# Mutating an antibody against a Methylobacterium DUF7683 protein

The target, from a DUF7683 domain-containing protein of Methylobacterium: MKVDHIVAGYDKGTERLTIEHDVPASLFAEVRSLAQVPDTDQLALSSYPLSLSAIRRIASQIAAPLNVDAYDWYLEPVTPES

The starting binder, an antibody Fv: VH: EVQLVQSGAEVKKPGSSVKVSCKASGGTSRNYEISWVRQAPGQGLEWMGAIIPIFDITNYAQKFQGRVTITADESTSTAYMELSSLRSEDTAVYYCARGRPRSQGRAYWGQGTLVTVSS VL: NFMLTQPHSVSESPGKTVTISCTRSSGSITSGPVQWYQQRPGSAPTTVIYENTKRPSGVPDRFSGSIDSSSNSASLTISGLKTEDEADYYCQSFDYSTDVWVFGGGTKLTVL

The predicted pose of the binder on its target:
């Protein structure tokens, strides 16, 4: 099974998923470490909360302007684009 | 926000099957889990199983393995739970709950579906 | 699977504080997120705490959740008790070894 990942931003006020950014495969190992994904979840199929420091680190790696304070951020799995 | 609407109450005979539907509206995430939870009269909440629709991944509580089937139709935003070989002790209110996969609990809950199994 | 043990019932007076415990029988309480649900008679459950300590919007800040690793337990604390808080309360967590959710047995809160 092939799984891609995003960093998903949930609006703190509405609790809706508002923003998504792809996690490039080249960054996945670092991102899973920052999200503290356990080794028993090798495909990272759960939704994992990201700390402010983690999301800021990821934002610098993907060169994305993230409004980190407006959202609750999670590492989340998605199906590859089809 | 997210609203879950379940199918109506059902009266079933022992040995038959029931299929309960759970339609979601208002959700923006495709990455979610639908759990099915039942509550017998005067009893607590009992988790039956769940599906993560985008991966078609299902997990069932050991007690229901072999009798429960959980499916989803993403095109209609609807999940289904089918329980077979019904017995009187399966009389319960059946709830669906939607949340984040495997990390969740901020679940949104359906209104519940009463299934009565009587001869 | 592990079990989550809650007291069968608790009671307290309006304006006071109550704490409902949720003790995990095996493995660490910190291994999975803990949720708390409120269920009033005849109603579906609603989420009052998720991911150990977070409140959904609309849940008053007098509801709080906590984790105590030393007793291997989670707690729901309700301060400034109101009569509308009278309900059943359930904790829940995830068992990553078998990929299932586990519910506590539930606690009936009576507000006298």
């Amino acid at each position: 099974m092939k799984v891609d990942h995003i960093v998903a931003g949930y609006d703190k006020g509405t609790e809706r998923l508002t923003i998504e950014h792809d996690v490039p495969a080249s960054l996945f190992a670092e991102v899973r470490s920052l999200a503290q994904v356990p080794d028993t979840d090798q495909l990272a199929l759960s939704s994992y909360p990201l700390s402010l420091s983690a999301i800021r680190r990821i934002a610098s790696q993907i060169a994305a302007p993230l409004n980190v304070d407006a959202y609750d951020w999670y590492l989340e799995p998605v199906t590859p684009e089809s | 926000e997210v609203q879950l609407v379940q199918s109506g109450a059902e009266v079933k005979k022992p040995g038959s099957s029931v299929k309960v539907s759970c339609k979601a509206s208002g959700g923006t995430s495709r990455n979610y889990e639908i759990s099915w939870v039942r509550q017998a009269p005067g009893q607590g909440l009992e988790w039956m199983g769940a599906i993560i629709p985008i991966f078609d991944i299902t997990n069932y509580a050991q007690k229901f393995q072999g009798r429960v089937t959980i499916t989803a139709d993403e095109s209609t935003s609807t999940a289904y739970m089918e329980l077979s070989s019904l017995r009187s002790e399966d009389t319960a209110v059946y709830y669906c709950a939607r949340g984040r996969p495997r990390s969740q609990g901020r679940a949104y809950w359906g209104q519940g579906t009463l299934v009565t199994v009587s001869s | 699977n592990f079990m989550l043990t809650q007291p069968h019932s608790v009671s307290e007076s309006p304006g006071k504080t109550v704490t409902i415990s949720c003790t995990r029988s095996s493995g660490s309480i910190t291994s999975g997120p803990v949720q708390w649900y409120q269920q009033r008679p005849g109603s579906a459950p609603t989420t009052v705490i998720y991911e150990n300590t977070k409140r959904p919007s609309g849940v008053p800040d007098r509801f709080s959740g906590s984790i105590d690793s030393s007793s291997n337990s989670a707690s729901l604390t309700i301060s400034g008790l109101k009569t509308e808080d009278e309900a059943d309360y359930y904790c829940q967590s995830f068992d990553y070894s078998t990929d299932v959710w586990v519910f506590g047995g539930g606690t009936k809160l009576t507000v006298l």

The site combines target strand residues, including Y74, E76, P77 and V78, with loop residues such as M1, V3, L17, L45, S46 and S47. Numbering is sequential along each chain and follows no antibody scheme. All structures and outcomes here are model predictions, so experiments might show something different.

Each trial mutates the current lead, which at first is the starting binder.

## Heavy-chain T28F

Does binding rise after heavy-chain T28F? No, predicted binding stays about flat, and the mutation is not kept. In CDR-H1, threonine hydrogen-bonds to the backbone of target L17. Phenylalanine rests against target R16 instead, while heavy-chain G26 loses its backbone bond to that arginine. The new packing may just offset the lost bonds.

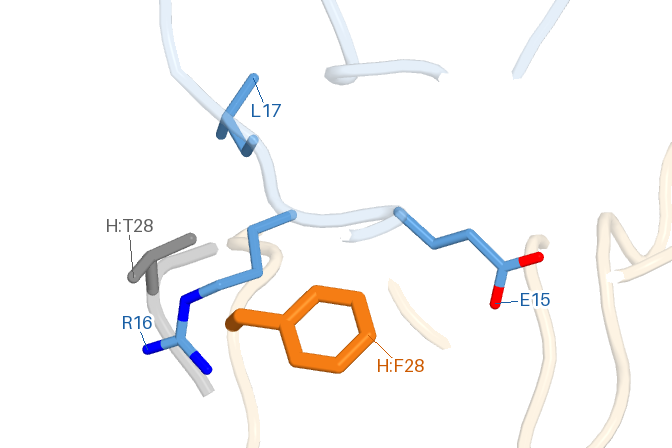
Heavy-chain T28F, with the old side chain in gray, the new one in orange and target E15, R16 and L17 in blue. Here and below, any dashes link polar atoms that lie close in one sampled model; the discussion ignores those that don't recur across predictions.

## Heavy-chain F55W

Does heavy-chain F55W damage the interface? No, binding is expected to hold, and the current lead stays. This CDR-H2 phenylalanine covers a largely hydrophobic target patch of M1, V3, L45, P77, V78 and T79. Tryptophan reaches all but M1, suggesting that another broad aromatic ring can serve. Elsewhere, heavy-chain R102 gains a salt bridge to target D41, and light-chain K54 loses its hydrogen bond to target Y74.

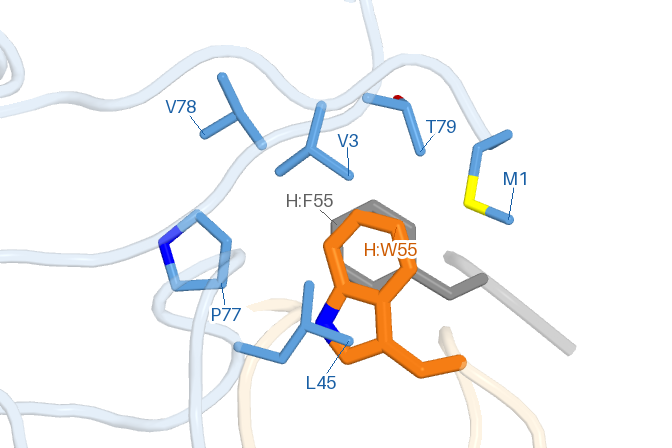
Heavy-chain F55W with target M1, V3, L45, P77, V78 and T79.

## Heavy-chain F55P

Does heavy-chain F55P make the antibody bind better? No, it is predicted to bind worse, so F55 stays. Proline touches only M1 and L45 of the target patch. Its compact ring probably cannot span the surface that phenylalanine covers.

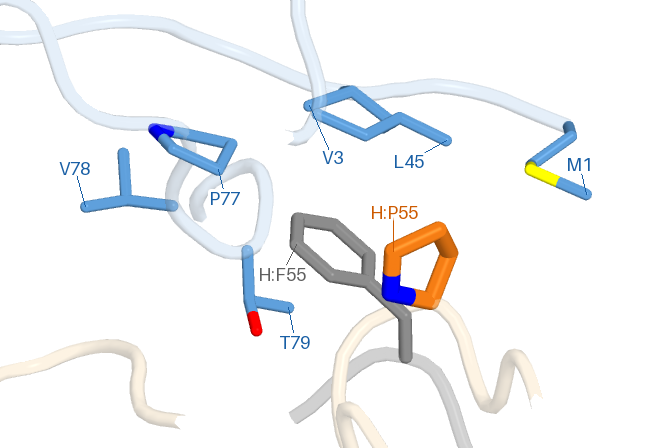
Heavy-chain F55P with target M1, V3, L45 and P77 to T79.

## Heavy-chain F55M

With heavy-chain F55M, does the binder become less sticky? Yes, it is modelled as less sticky, and the mutation is dropped. The variant cannot be placed reliably on the target, so its contacts are unknown. Methionine is hydrophobic, but a flexible chain may be a poor substitute for a flat ring on this patch.

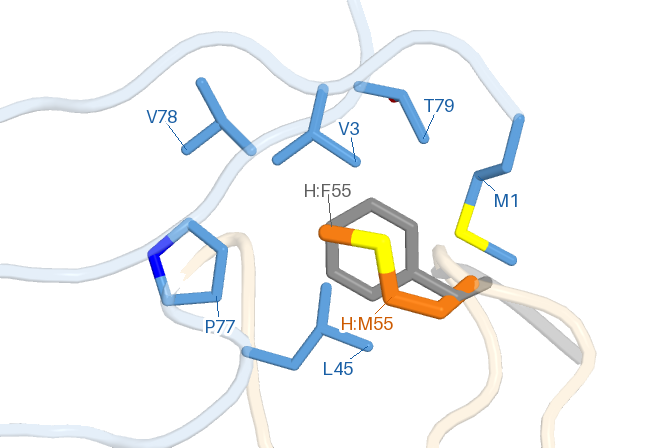
Heavy-chain F55M with target M1, V3, L45 and P77 to T79.

## Heavy-chain G26I and F55R

Is heavy-chain G26I with F55R an upgrade? No, it is a large predicted downgrade, and neither is kept. In the current lead, the CDR-H1 glycine's backbone bonds to target R16 and the phenylalanine covers the hydrophobic patch. The variant has no dependable bound structure. Putting a charge on that patch could be costly, though isoleucine may also strain CDR-H1.

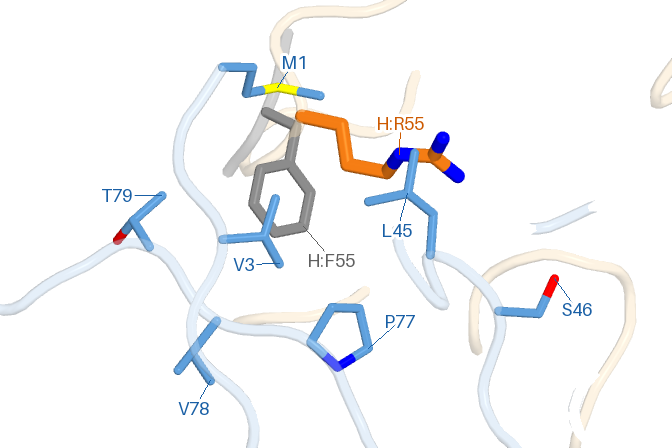
Heavy-chain F55R, with the variant laid onto the earlier design's pose, beside target M1, V3, L45, S46 and P77 to T79.

## Light-chain K54F

How does light-chain K54F alter recognition of the target? Predicted recognition worsens sharply, so K54 stays. This CDR-L2 lysine hydrogen-bonds to target Y74. Phenylalanine has neither the donor group nor the charge, which may explain the loss, but the modelled complex is too uncertain to show new contacts.

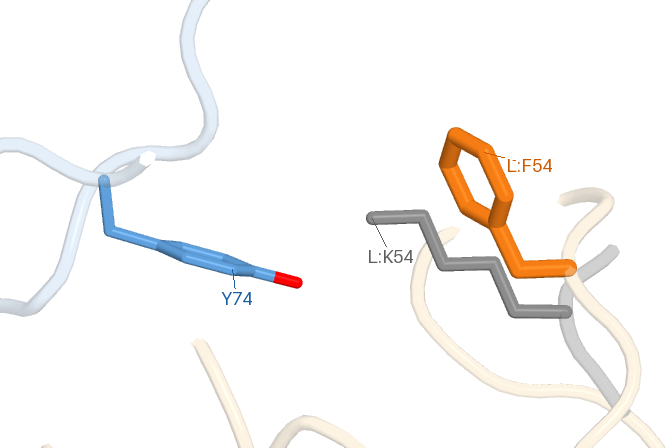
Light-chain K54F with target Y74.

## Heavy-chain T28D and P101L

Does binding rise after heavy-chain T28D and P101L? Yes, predicted binding rises, and this variant becomes the current lead.

Aspartate keeps threonine's hydrogen bond to the target L17 backbone, packs against that residue and adds a salt bridge to target R16. In CDR-H3, leucine keeps proline's backbone bond to target S47 and adds packing against target S46, S47 and P77. Light-chain Y96 also meets target P38 and Y48, while heavy-chain G26 loses its bond to target R16. Charge pairing and fuller packing could both help, and the trial does not separate them.

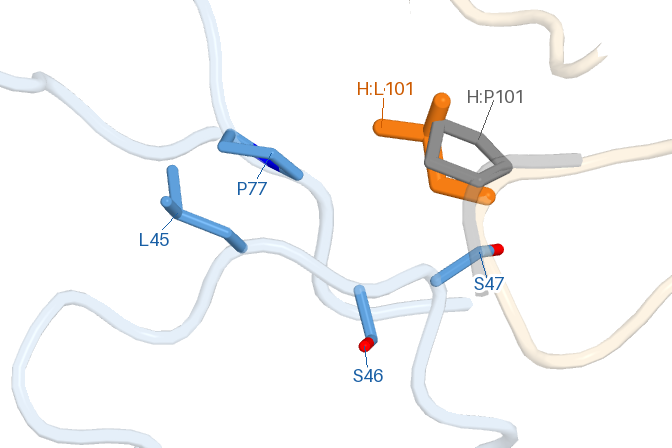
Heavy-chain P101L with target L45, S46, S47 and P77.

## Heavy-chain R102H

Does heavy-chain R102H damage the interface? No, it is expected to benefit binding, and it joins the current lead. Arginine lies against target S46, whereas histidine both touches and hydrogen-bonds to it. Heavy-chain R100 gains a salt bridge to target E76, although light-chain Y96 loses its new contacts. A shorter side chain may let CDR-H3 settle more comfortably.

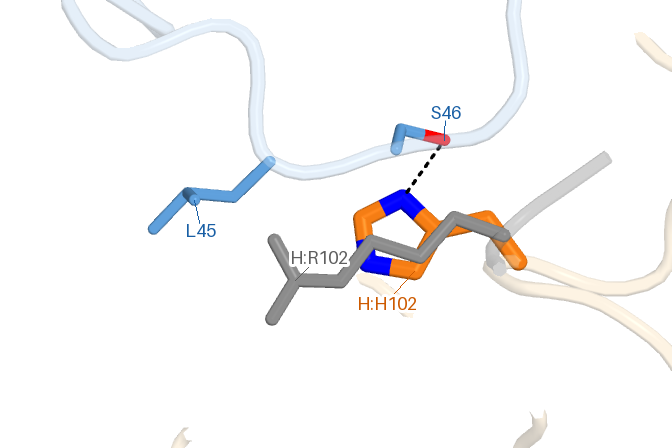
Heavy-chain R102H with target L45 and S46.

## Heavy-chain F55V

Does heavy-chain F55V make the antibody bind better? No, computed binding is far worse, and F55 is retained. Of the whole patch under phenylalanine, valine reaches only target M1. Hydrophobic character without enough reach appears insufficient.

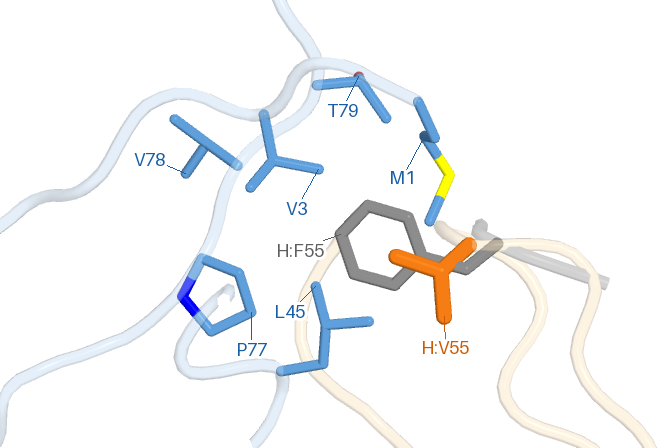
Heavy-chain F55V with target M1, V3, L45 and P77 to T79.

## Heavy-chain H102G

With heavy-chain H102G, does the binder become less sticky? No, it is predicted to be far stickier, and glycine is carried forward. Histidine's contacts with target S46 give way to a hydrogen bond from the glycine backbone. Heavy-chain R100 trades its bond to target Y74 for bonds to target Y10 and S47. Glycine's small size and flexibility may let the loop position its other residues better.

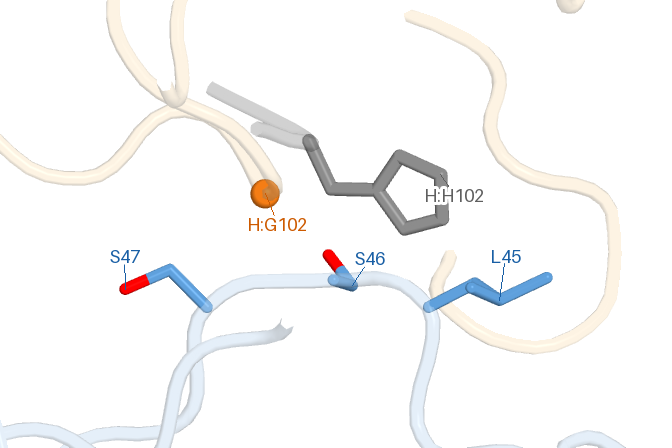
Heavy-chain H102G with target L45, S46 and S47.

## Heavy-chain F55W and L101Y

Is heavy-chain F55W with L101Y an upgrade? No, it is a predicted downgrade, and the current lead stands. Tryptophan covers the same patch as phenylalanine. Tyrosine packs against target L45 and S46, where leucine meets S46, S47 and P77. Heavy-chain N31 switches its hydrogen bonds from target E76 and P77 to L45 and S47, and heavy-chain R100 loses its bond to target Y10. Tyrosine is the likelier cause, since F55W alone is about neutral, though that result comes from the starting binder.

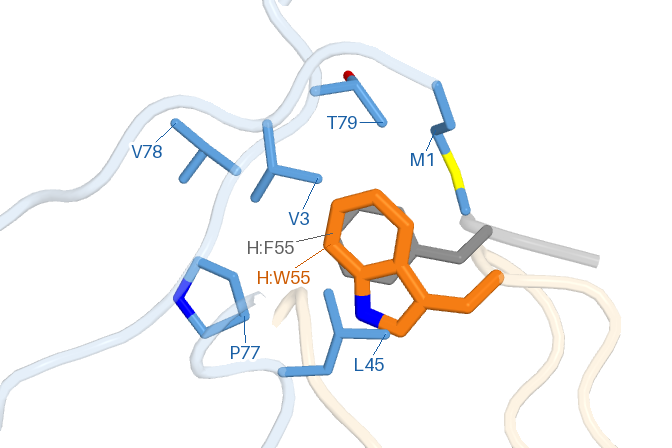
Heavy-chain F55W with target M1, V3, L45 and P77 to T79.

## Heavy-chain N31Q and G102I

How do heavy-chain N31Q and G102I alter recognition? Modelled recognition worsens greatly, and both are dropped. The CDR-H1 asparagine hydrogen-bonds to target E76 and the P77 backbone, while the longer glutamine only grazes that area. Isoleucine keeps glycine's backbone bond to target S46 and adds packing, but heavy-chain R100 loses its bonds to target Y10 and S47. Either mutation could be upsetting a closely fitted polar network.

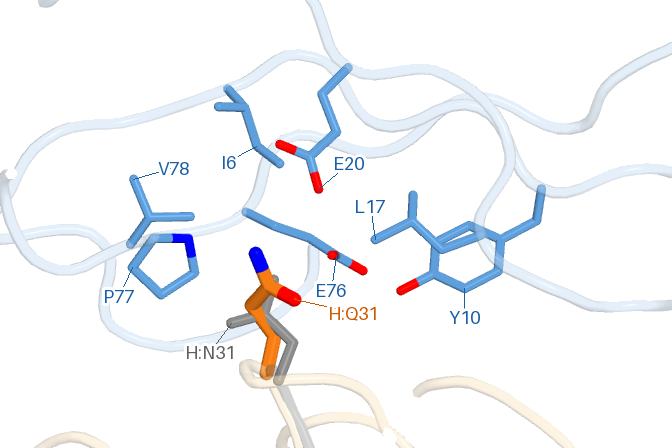
Heavy-chain N31Q with target I6, Y10, L17, E20, E76, P77 and V78.

## Heavy-chain G27N and G102D

Does binding rise after heavy-chain G27N and G102D? No, predicted binding falls steeply, so both glycines stay. Heavy-chain G27 has no consistent target contact, while G102 bonds to target S46 through its backbone. The model finds no trustworthy arrangement for the variant, so contacts cannot explain the fall. Lost flexibility in either loop is one possibility.

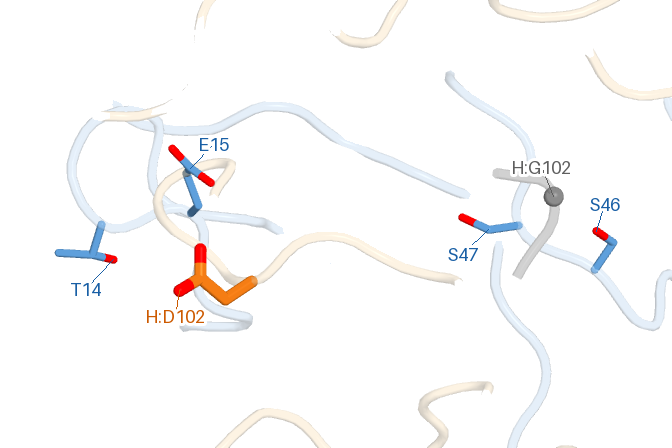
Heavy-chain G102D, with the variant laid onto the earlier design's pose, beside target T14, E15, S46 and S47.

## Light-chain E51L

Does light-chain E51L damage the interface? Yes, binding is expected to suffer badly, and E51 is retained. This CDR-L2 glutamate lies against target Y74 and hydrogen-bonds to it, whereas leucine makes no lasting contact. Heavy-chain R100 also loses its bonds to target Y10 and S47. The tyrosine seems to need a polar partner here.

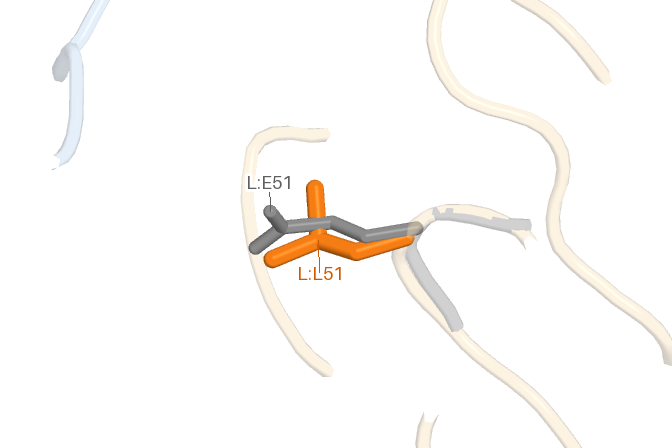
Light-chain E51L, with the old binder laid onto the new pose and no target residue near enough to draw.

## Heavy-chain G102E and light-chain F94Y

Do heavy-chain G102E and light-chain F94Y make the antibody bind better? No, predicted binding is far worse, and neither is kept. Glutamate replaces glycine's backbone bond with side-chain contacts to target S46, but brings its negative charge close to target D41. In CDR-L3, phenylalanine only brushes target S46, and tyrosine has no steady contact. Light-chain Y96 loses its contacts with target S46 and S47. Repulsion is plausible, though either mutation may contribute.

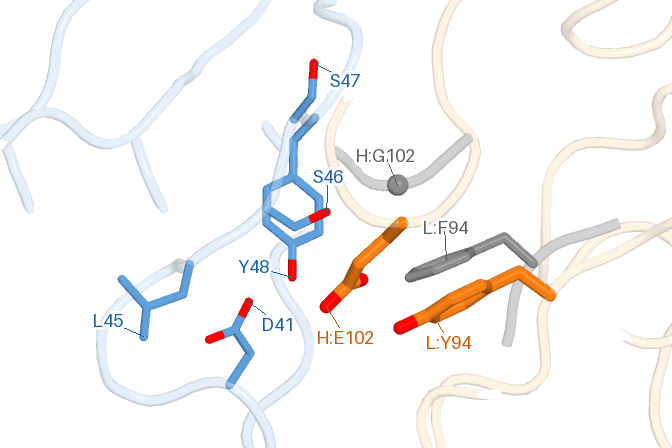
Heavy-chain G102E and light-chain F94Y with target D41, L45, S46, S47 and Y48.

## The resulting design

The best design carries heavy-chain T28D, P101L and R102G, and is predicted to bind far better than the start: VH: EVQLVQSGAEVKKPGSSVKVSCKASGGDSRNYEISWVRQAPGQGLEWMGAIIPIFDITNYAQKFQGRVTITADESTSTAYMELSSLRSEDTAVYYCARGRLGSQGRAYWGQGTLVTVSS VL: NFMLTQPHSVSESPGKTVTISCTRSSGSITSGPVQWYQQRPGSAPTTVIYENTKRPSGVPDRFSGSIDSSSNSASLTISGLKTEDEADYYCQSFDYSTDVWVFGGGTKLTVL

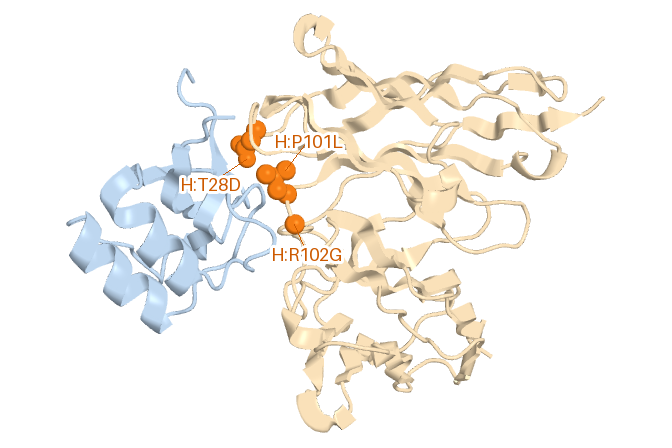
The final complex, with the target pale blue, the binder pale orange and side chains that differ from the start as orange spheres.

## What does this target want from a binder?

The predictions favor a broad aromatic ring at heavy-chain 55, covering the target patch around V3, L45 and P77. In CDR-H3 they favor glycine at 102, with heavy-chain R100 reaching target Y10, S47 and E76. Heavy-chain D28 and L101 are supported only as a pair, and of these only L101 is among the final design's main contacts.

They also favor polar partners for target Y74: light-chain E51 and K54, the latter forming a salt bridge with target D72 in the final complex. Heavy-chain N31 appears well matched to target E76 and P77, though it is never mutated alone.

The predictions argue against small or non-aromatic residues at heavy-chain 55 and hydrophobic replacements at light-chain 51 or 54. They also disfavor bulk at heavy-chain 102 and, on the weaker evidence of paired mutations, negative charge there or tyrosine at heavy-chain 101.